Substitutions in a minibinder against a PDZ domain-containing protein

The target was a PDZ domain-containing protein from Methylacidiphilum kamchatkense.

Target sequence: MTVTGDLQNVFGGLHVVDLDPTLRSRLSLSPKATGIYLVDVEGGYPAFDLLYPGDVIEEIRRPGSAPIKIHSVAEFLQLINQIPATESVAVFLQRGNNQMFVLLKP

Starting binder: MPSPSKRKIRRIIRKILKLIKSGGDEDDLEEALKDLQALYNAVNKAKKQDDDDVDDLREPIKKVANLAADFILDFEKKKAKQ

This is the structural model for those sequences.
Amino acid sequence: MTVTGDLQNVFGGLHVVDLDPTLRSRLSLSPKATGIYLVDVEGGYPAFDLLYPGDVIEEIRRPGSAPIKIHSVAEFLQLINQIPATESVAVFLQRGNNQMFVLLKP
Amino acid sequence: MPSPSKRKIRRIIRKILKLIKSGGDEDDLEEALKDLQALYNAVNKAKKQDDDDVDDLREPIKKVANLAADFILDFEKKKAKQ
């Protein structure tokens, strides 16, 4: 499990793990589903009350950029370490049976 | 609920495009995005039930949702630079 608690951007305070076949099956996702699983969100960070435990983060969209599909926690970390503290980001995620954009604002 | 009509989807898309063109209220655009996301999920559900008529609509809906998100992010970026 990876934690982002030290980040000073909208993605601080996340506890995330890679998808694997067990998680895909348990969440009723396609065997080909991509993304990362959100285990927990720490209070006092921008994502609190916007992202929830059980969300599967599938894509990230930065201002002026095309969506970026997320295939692993390693890829996620590499991307979010580049995001400025003042930058808002849109996350495309699966929550239960629904997919949605969630806007994270500093 | 039955598959959403193409007319309802078109109406919400026009609302989003109008808000973007007018430089409209970010909150109104976020609400319209939520409505469009509800339609996207209804279309996804209909696809699982093999209703081919709605399958053509997934790509346009997601494209406009991305456009709305992009506009909101650009608005927030400009606000942060002030």

All structures and outcomes here come from prediction rather than measurement, and real binding may differ.

Applied together to the starting binder, Ala69→Met and Lys77→Ala were predicted to benefit binding. In the binder's third helix, Ala69 had reached only the target's Phe101, whereas methionine also lay against Arg61 and Ala90. Position 77 touched the target's Pro63 with either side chain. Fuller coverage of the nonpolar strand surface was a plausible source of the gain, although neither substitution was tested alone. This variant became the parent sequence, the basis for further changes.

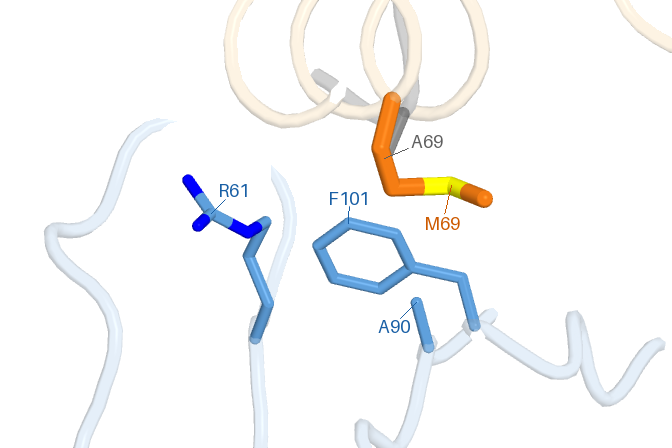
Ala69→Met beside the target's Arg61, Ala90 and Phe101, with the old side chain in gray, the new one in orange and target residues in blue. In every panel, a dashed line is a polar contact in that particular model; the text follows the consensus of the predictions, so the two can differ.

The Leu17→Lys variant was predicted to bind less tightly than the parent sequence and was dropped. Neither residue at this first-helix position made lasting contact with the target, so any effect was presumably indirect. A charge in place of leucine may have disturbed the binder's own helix packing.

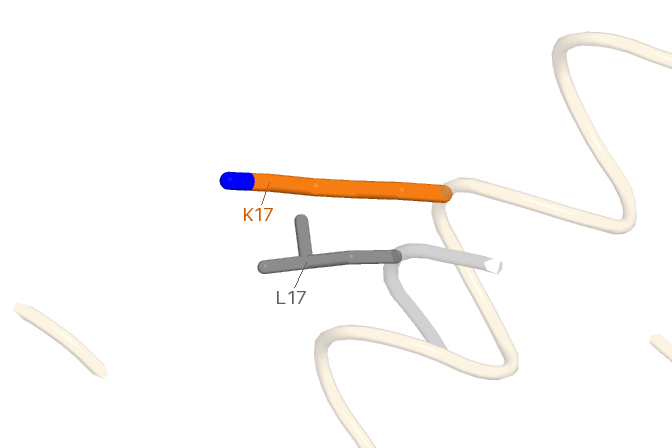
Leu17→Lys, with no target residue near enough to be drawn.

With Asn41→Lys and Leu73→Lys, predicted binding got far worse, and the pair was discarded. The binder's Asn41, in the second helix, had hydrogen-bonded to the backbone of the target's Gln99, while Leu73 had nestled among the target's Arg61, Pro63, Val89 and Ala90. The variant could not be placed reliably on the target, so its contacts were unknown. A lysine would probably suit that largely nonpolar patch poorly, especially beside an arginine, but either substitution could have contributed.

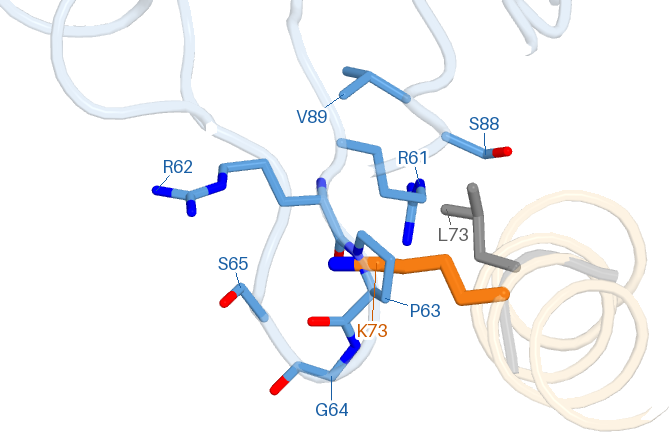
Leu73→Lys laid onto the parent's pose, near target residues including Arg61, Pro63, Ser88 and Val89.

When Tyr40→Met was modeled, the complex was destabilized, and the parent sequence was kept. The tyrosine, in the binder's second helix, had only grazed the target's Gln99, while methionine rested against both Gln99 and Phe92. The contacts therefore did not explain the loss.

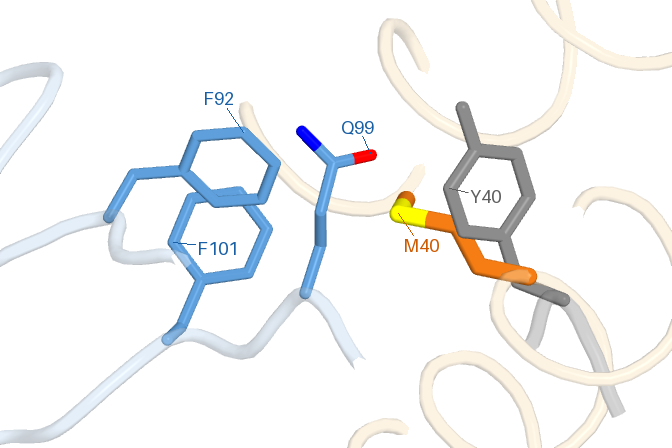
Tyr40→Met with the target's Phe92, Gln99 and Phe101.

When Asp74→Ser was introduced, the predicted complex was about as tight as before, and the change was not retained. The binder's aspartate had just brushed the target's Gly64, and serine made no persistent contact, as would fit a position at the rim of the interface.

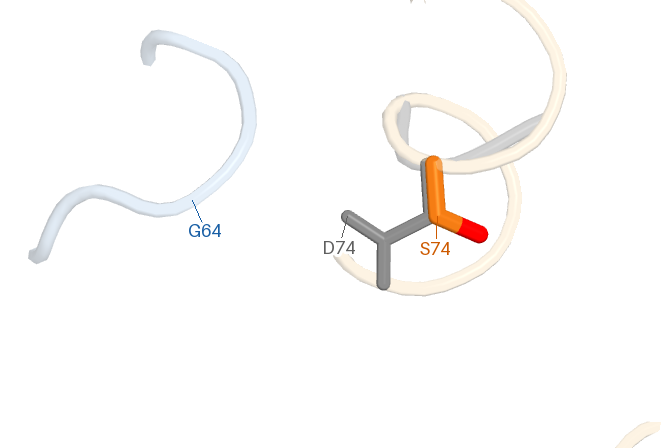
Asp74→Ser near the target's Gly64.

Asn66→Thr with Met69→Gln likely disfavored complex formation, and neither was kept. The binder's Asn66 had hydrogen-bonded to the target's Arg61, a contact that threonine did not maintain. Gln69 touched the target's Phe92 and Phe101 but gave up Arg61 and Ala90, and the binder's Glu76 lost its salt bridge to the target's Lys105. The weaker hold on Arg61 and the polar amide on a nonpolar surface were both plausible causes.

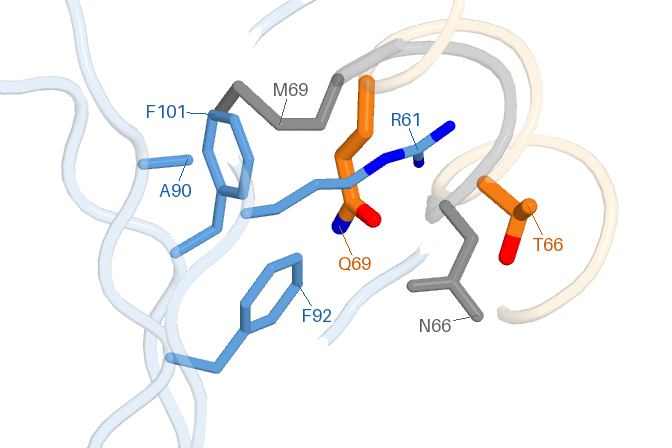
Asn66→Thr and Met69→Gln with the target's Arg61, Ala90, Phe92 and Phe101.

Asn41→Gln and Leu73→Gln together were predicted to be detrimental to binding, so the parent sequence stood. The binder shifted on the target. Gln41 lay against the target's Met100 without the backbone hydrogen bond to Gln99, and Gln73 touched Pro63 and Ser88 but left Arg61, Val89 and Ala90. This again suggested a preference for a nonpolar residue at 73, though position 41 had also changed both times.

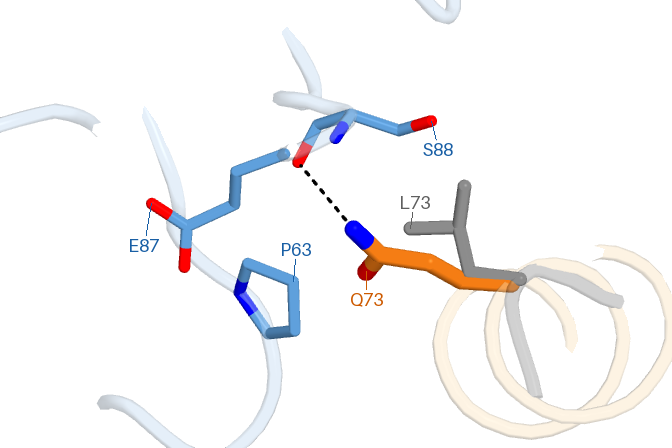
Leu73→Gln near the target's Pro63, Glu87 and Ser88, with the parent laid onto the variant's pose.

The Ala65→Ile variant was predicted to bind more tightly and became the parent sequence. From the binder's third helix, alanine had scarcely reached the target's Phe101, whereas isoleucine packed against it. The larger hydrophobic side chain probably covered more of the ring, outweighing a lost contact between the binder's Met69 and the target's Arg61.

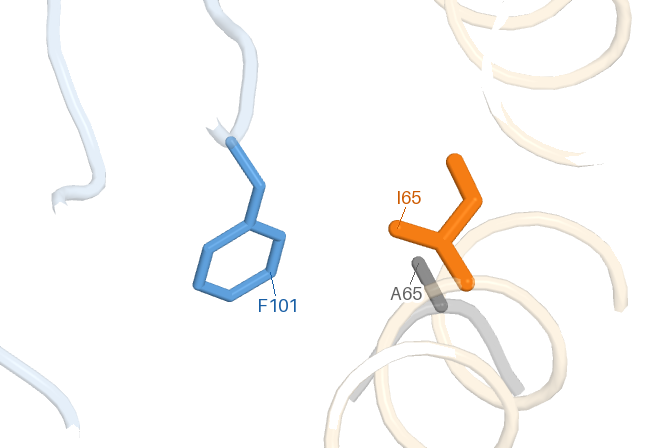
Ala65→Ile beside the target's Phe101.

For Glu30→Asp with Gln37→Lys, both in the second helix, predicted binding became much worse, and the variant was set aside. The shorter Asp30 lost the salt bridge to the target's Lys105. The binder's Gln37 had lain against the target's Met100 and Phe101 and hydrogen-bonded to the Phe101 backbone, but lysine hardly touched that residue. The binder moved, and its Asn41 lost the bond to the target's Gln99, suggesting that the helix had loosened along this strand.

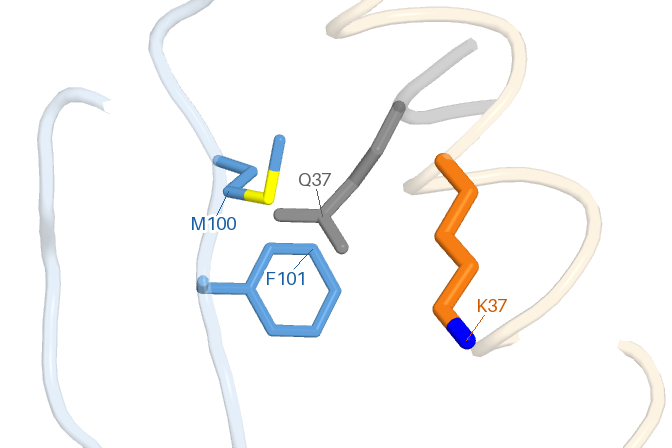
Gln37→Lys with the target's Met100 and Phe101.

Modeling Arg58→Phe together with Asn66→Asp gave a more stable complex, and both entered the parent sequence. Binder position 58 had no consistent target contact before or after. Asp66 formed a salt bridge with the target's Arg61, where asparagine had offered a neutral hydrogen bond, and also made a backbone hydrogen bond with it. The second helix traded contacts too: Leu33 and Leu36 settled on the target's Phe101, and Leu33 on Leu103, while Glu30 lost its salt bridge and Gln37 its backbone bond. Charge pairing was an attractive explanation, but an indirect contribution from Phe58 could not be excluded.

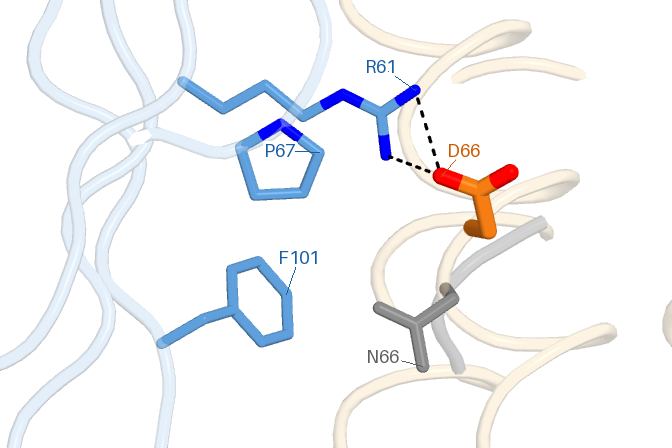
Asn66→Asp with the target's Arg61, Pro67 and Phe101.

When Tyr40→Met and Lys47→Arg were introduced, the predicted complex was far weaker, and they were not adopted. In this parent sequence, the binder's Tyr40 spread across the target's Phe92, Gln99, Met100 and Phe101, of which methionine retained only Phe101. Arg47, farther along the second helix, preserved the lysine's hydrogen bond to the target's Gln99. Losing the broad ring may have mattered, though the arginine's share was unresolved.

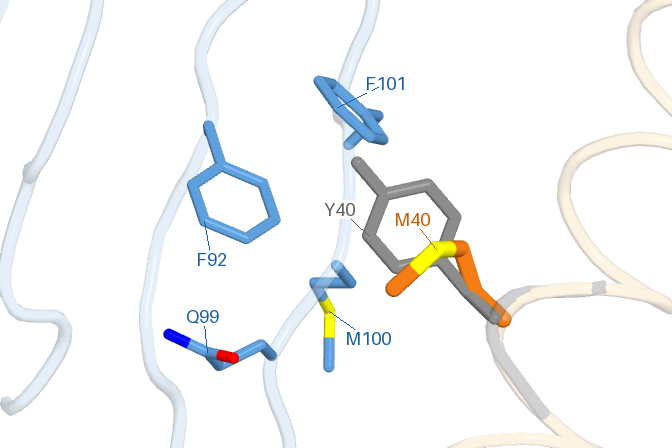
Tyr40→Met with the target's Phe92, Gln99, Met100 and Phe101.

Lys47→Arg combined with Glu76→Tyr likely disfavored complex formation strongly, leaving the parent sequence unchanged. Here Arg47 made no stable target contact. Near the end of the binder's third helix, Glu76 had hydrogen-bonded to the target's Ser88 and formed a salt bridge with Lys105. Tyrosine still leaned on Leu103 and Lys105 but made neither polar interaction. The binder's Asn44 also lost its hydrogen bond to the target's Gln99 backbone.

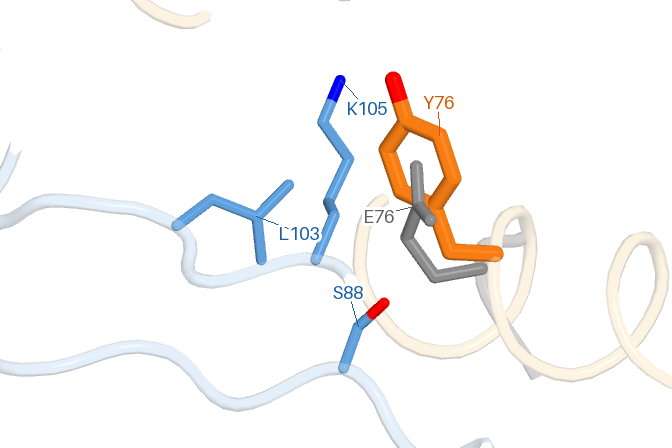
Glu76→Tyr with the target's Ser88, Leu103 and Lys105.

On its own, Lys47→Arg was predicted to be highly detrimental to binding and was rejected. The hydrogen bond to the target's Gln99 disappeared, and the binder's Leu33 and Leu36 came away from the target's Phe101. The bulkier guanidinium group may have altered how the second helix sat, which would fit a loss even when that bond survived. This substitution alone could thus have accounted for much of the decline in both preceding variants.

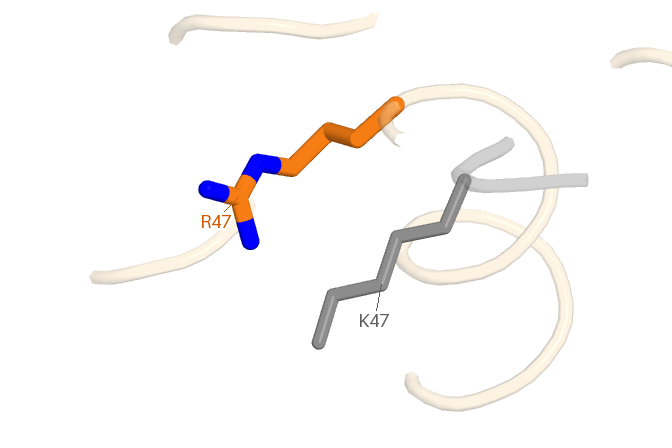
Lys47→Arg with the parent laid onto the variant's pose and no target residue near enough to be drawn.

The variant carrying Lys48→Asn and Glu76→Tyr was predicted to bind less tightly than the parent sequence and was not kept. The binder's Lys48 had hydrogen-bonded to the target's Asn98, which the shorter asparagine apparently could not reach, and the neighboring Lys47 let go of the target's Gln99. Tyr76 again lacked the polar links to the target's Ser88 and Lys105, so both ends of the interface lost contacts.

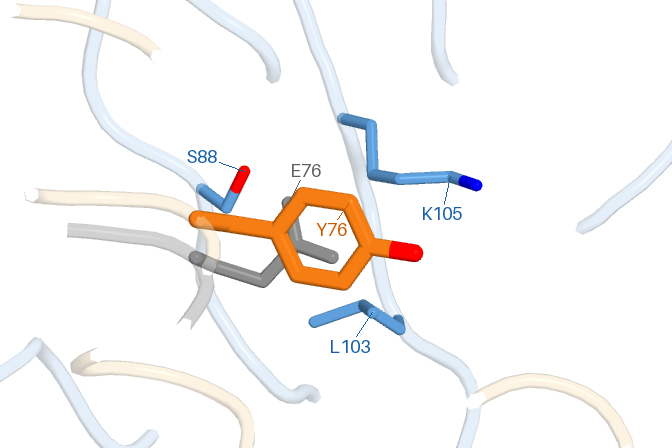
Glu76→Tyr beside the target's Ser88, Leu103 and Lys105.

With Tyr40→Phe and Glu76→Asp, predicted binding fell sharply, and the parent sequence was retained. Phe40 stayed on the target's Phe92 and Gln99 but lost Met100 and Phe101. Asp76 kept the hydrogen bond to the target's Ser88 but no longer reached Leu103 or Lys105, suggesting that charge was insufficient without glutamate's length. The effects of the missing hydroxyl and the shorter acid could not be separated.

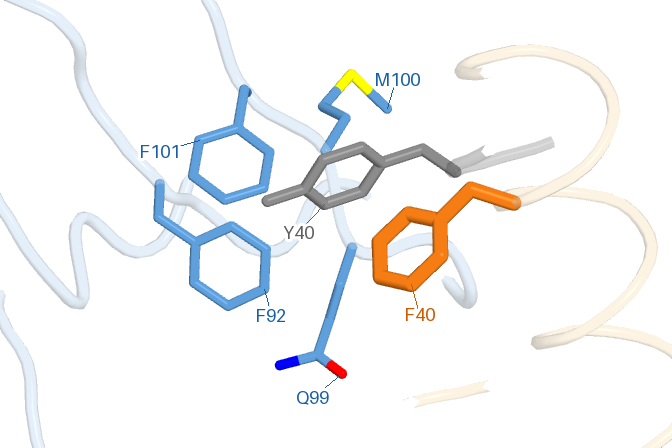
Tyr40→Phe with the target's Phe92, Gln99, Met100 and Phe101.

When Pro4→Glu and Glu76→Tyr were modeled, the complex was greatly destabilized, and the pair was dropped. Position 4, at the start of the binder's first helix, stayed clear of the target with either residue. Tyr76 once more forfeited the bonds to the target's Ser88 and Lys105, and the binder's Asn44 lost its hold on the target's Asn98 and Gln99. Tyrosine was the likelier cause, given the declines with its other partners, although it was never tested alone.

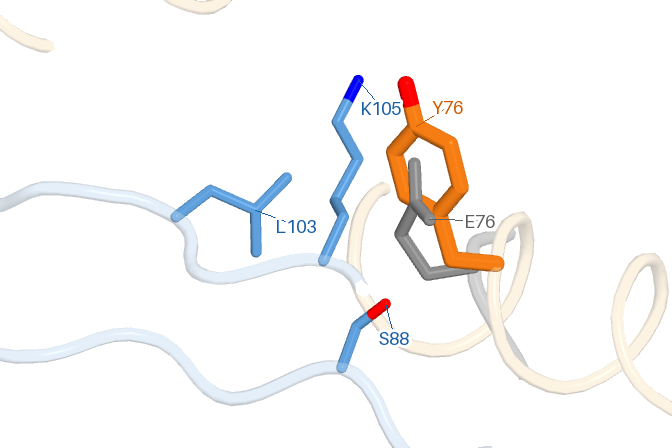
Glu76→Tyr near the target's Ser88, Leu103 and Lys105.

The best design overall carried Arg58→Phe, Ala65→Ile, Asn66→Asp, Ala69→Met and Lys77→Ala. It was predicted to bind far better than the starting binder, with a confidently modeled interface.

Final binder: MPSPSKRKIRRIIRKILKLIKSGGDEDDLEEALKDLQALYNAVNKAKKQDDDDVDDLFEPIKKVIDLAMDFILDFEAKKAKQ

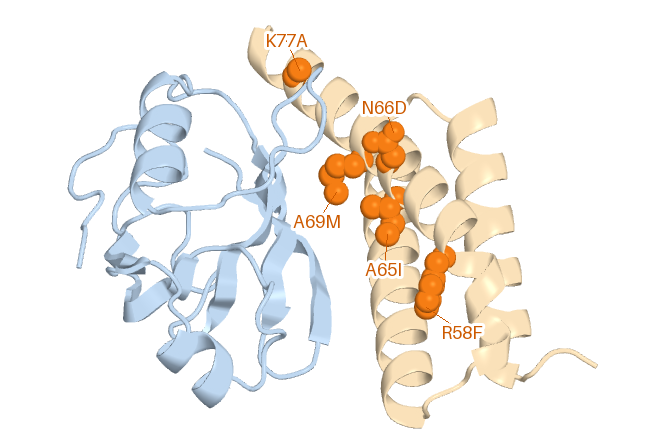
The whole final complex, with the target in pale blue, the binder in pale orange and the side chains that differ from the start as orange spheres.

Overall, the predictions favored a binder whose second and third helices covered the target's strand surface around Ala90, Phe92, Phe101 and Leu103 with nonpolar side chains. Leu33, Leu36, Tyr40 and Met69 filled that role, with Leu73 extending the cover to the target's Pro63 and Val89. Isoleucine was preferred to alanine at binder position 65, although its contact with Phe101 did not persist in the final model. Around this center, the favored design placed acids at 66 and 70 against the target's Arg61 and a full-length glutamate at 76 against Ser88 and Lys105. The binder's Asn44, Lys47 and Lys48 supplied hydrogen bonds to the target's Asn98 and Gln99.

The clearest changes for a designer to avoid, each disfavored alone in the predictions, were arginine at binder position 47, methionine at 40 and lysine at 17. On the weaker evidence of paired substitutions, the predictions also argued against polar residues at 69 or 73, lysine at 37, and tyrosine or aspartate at 76.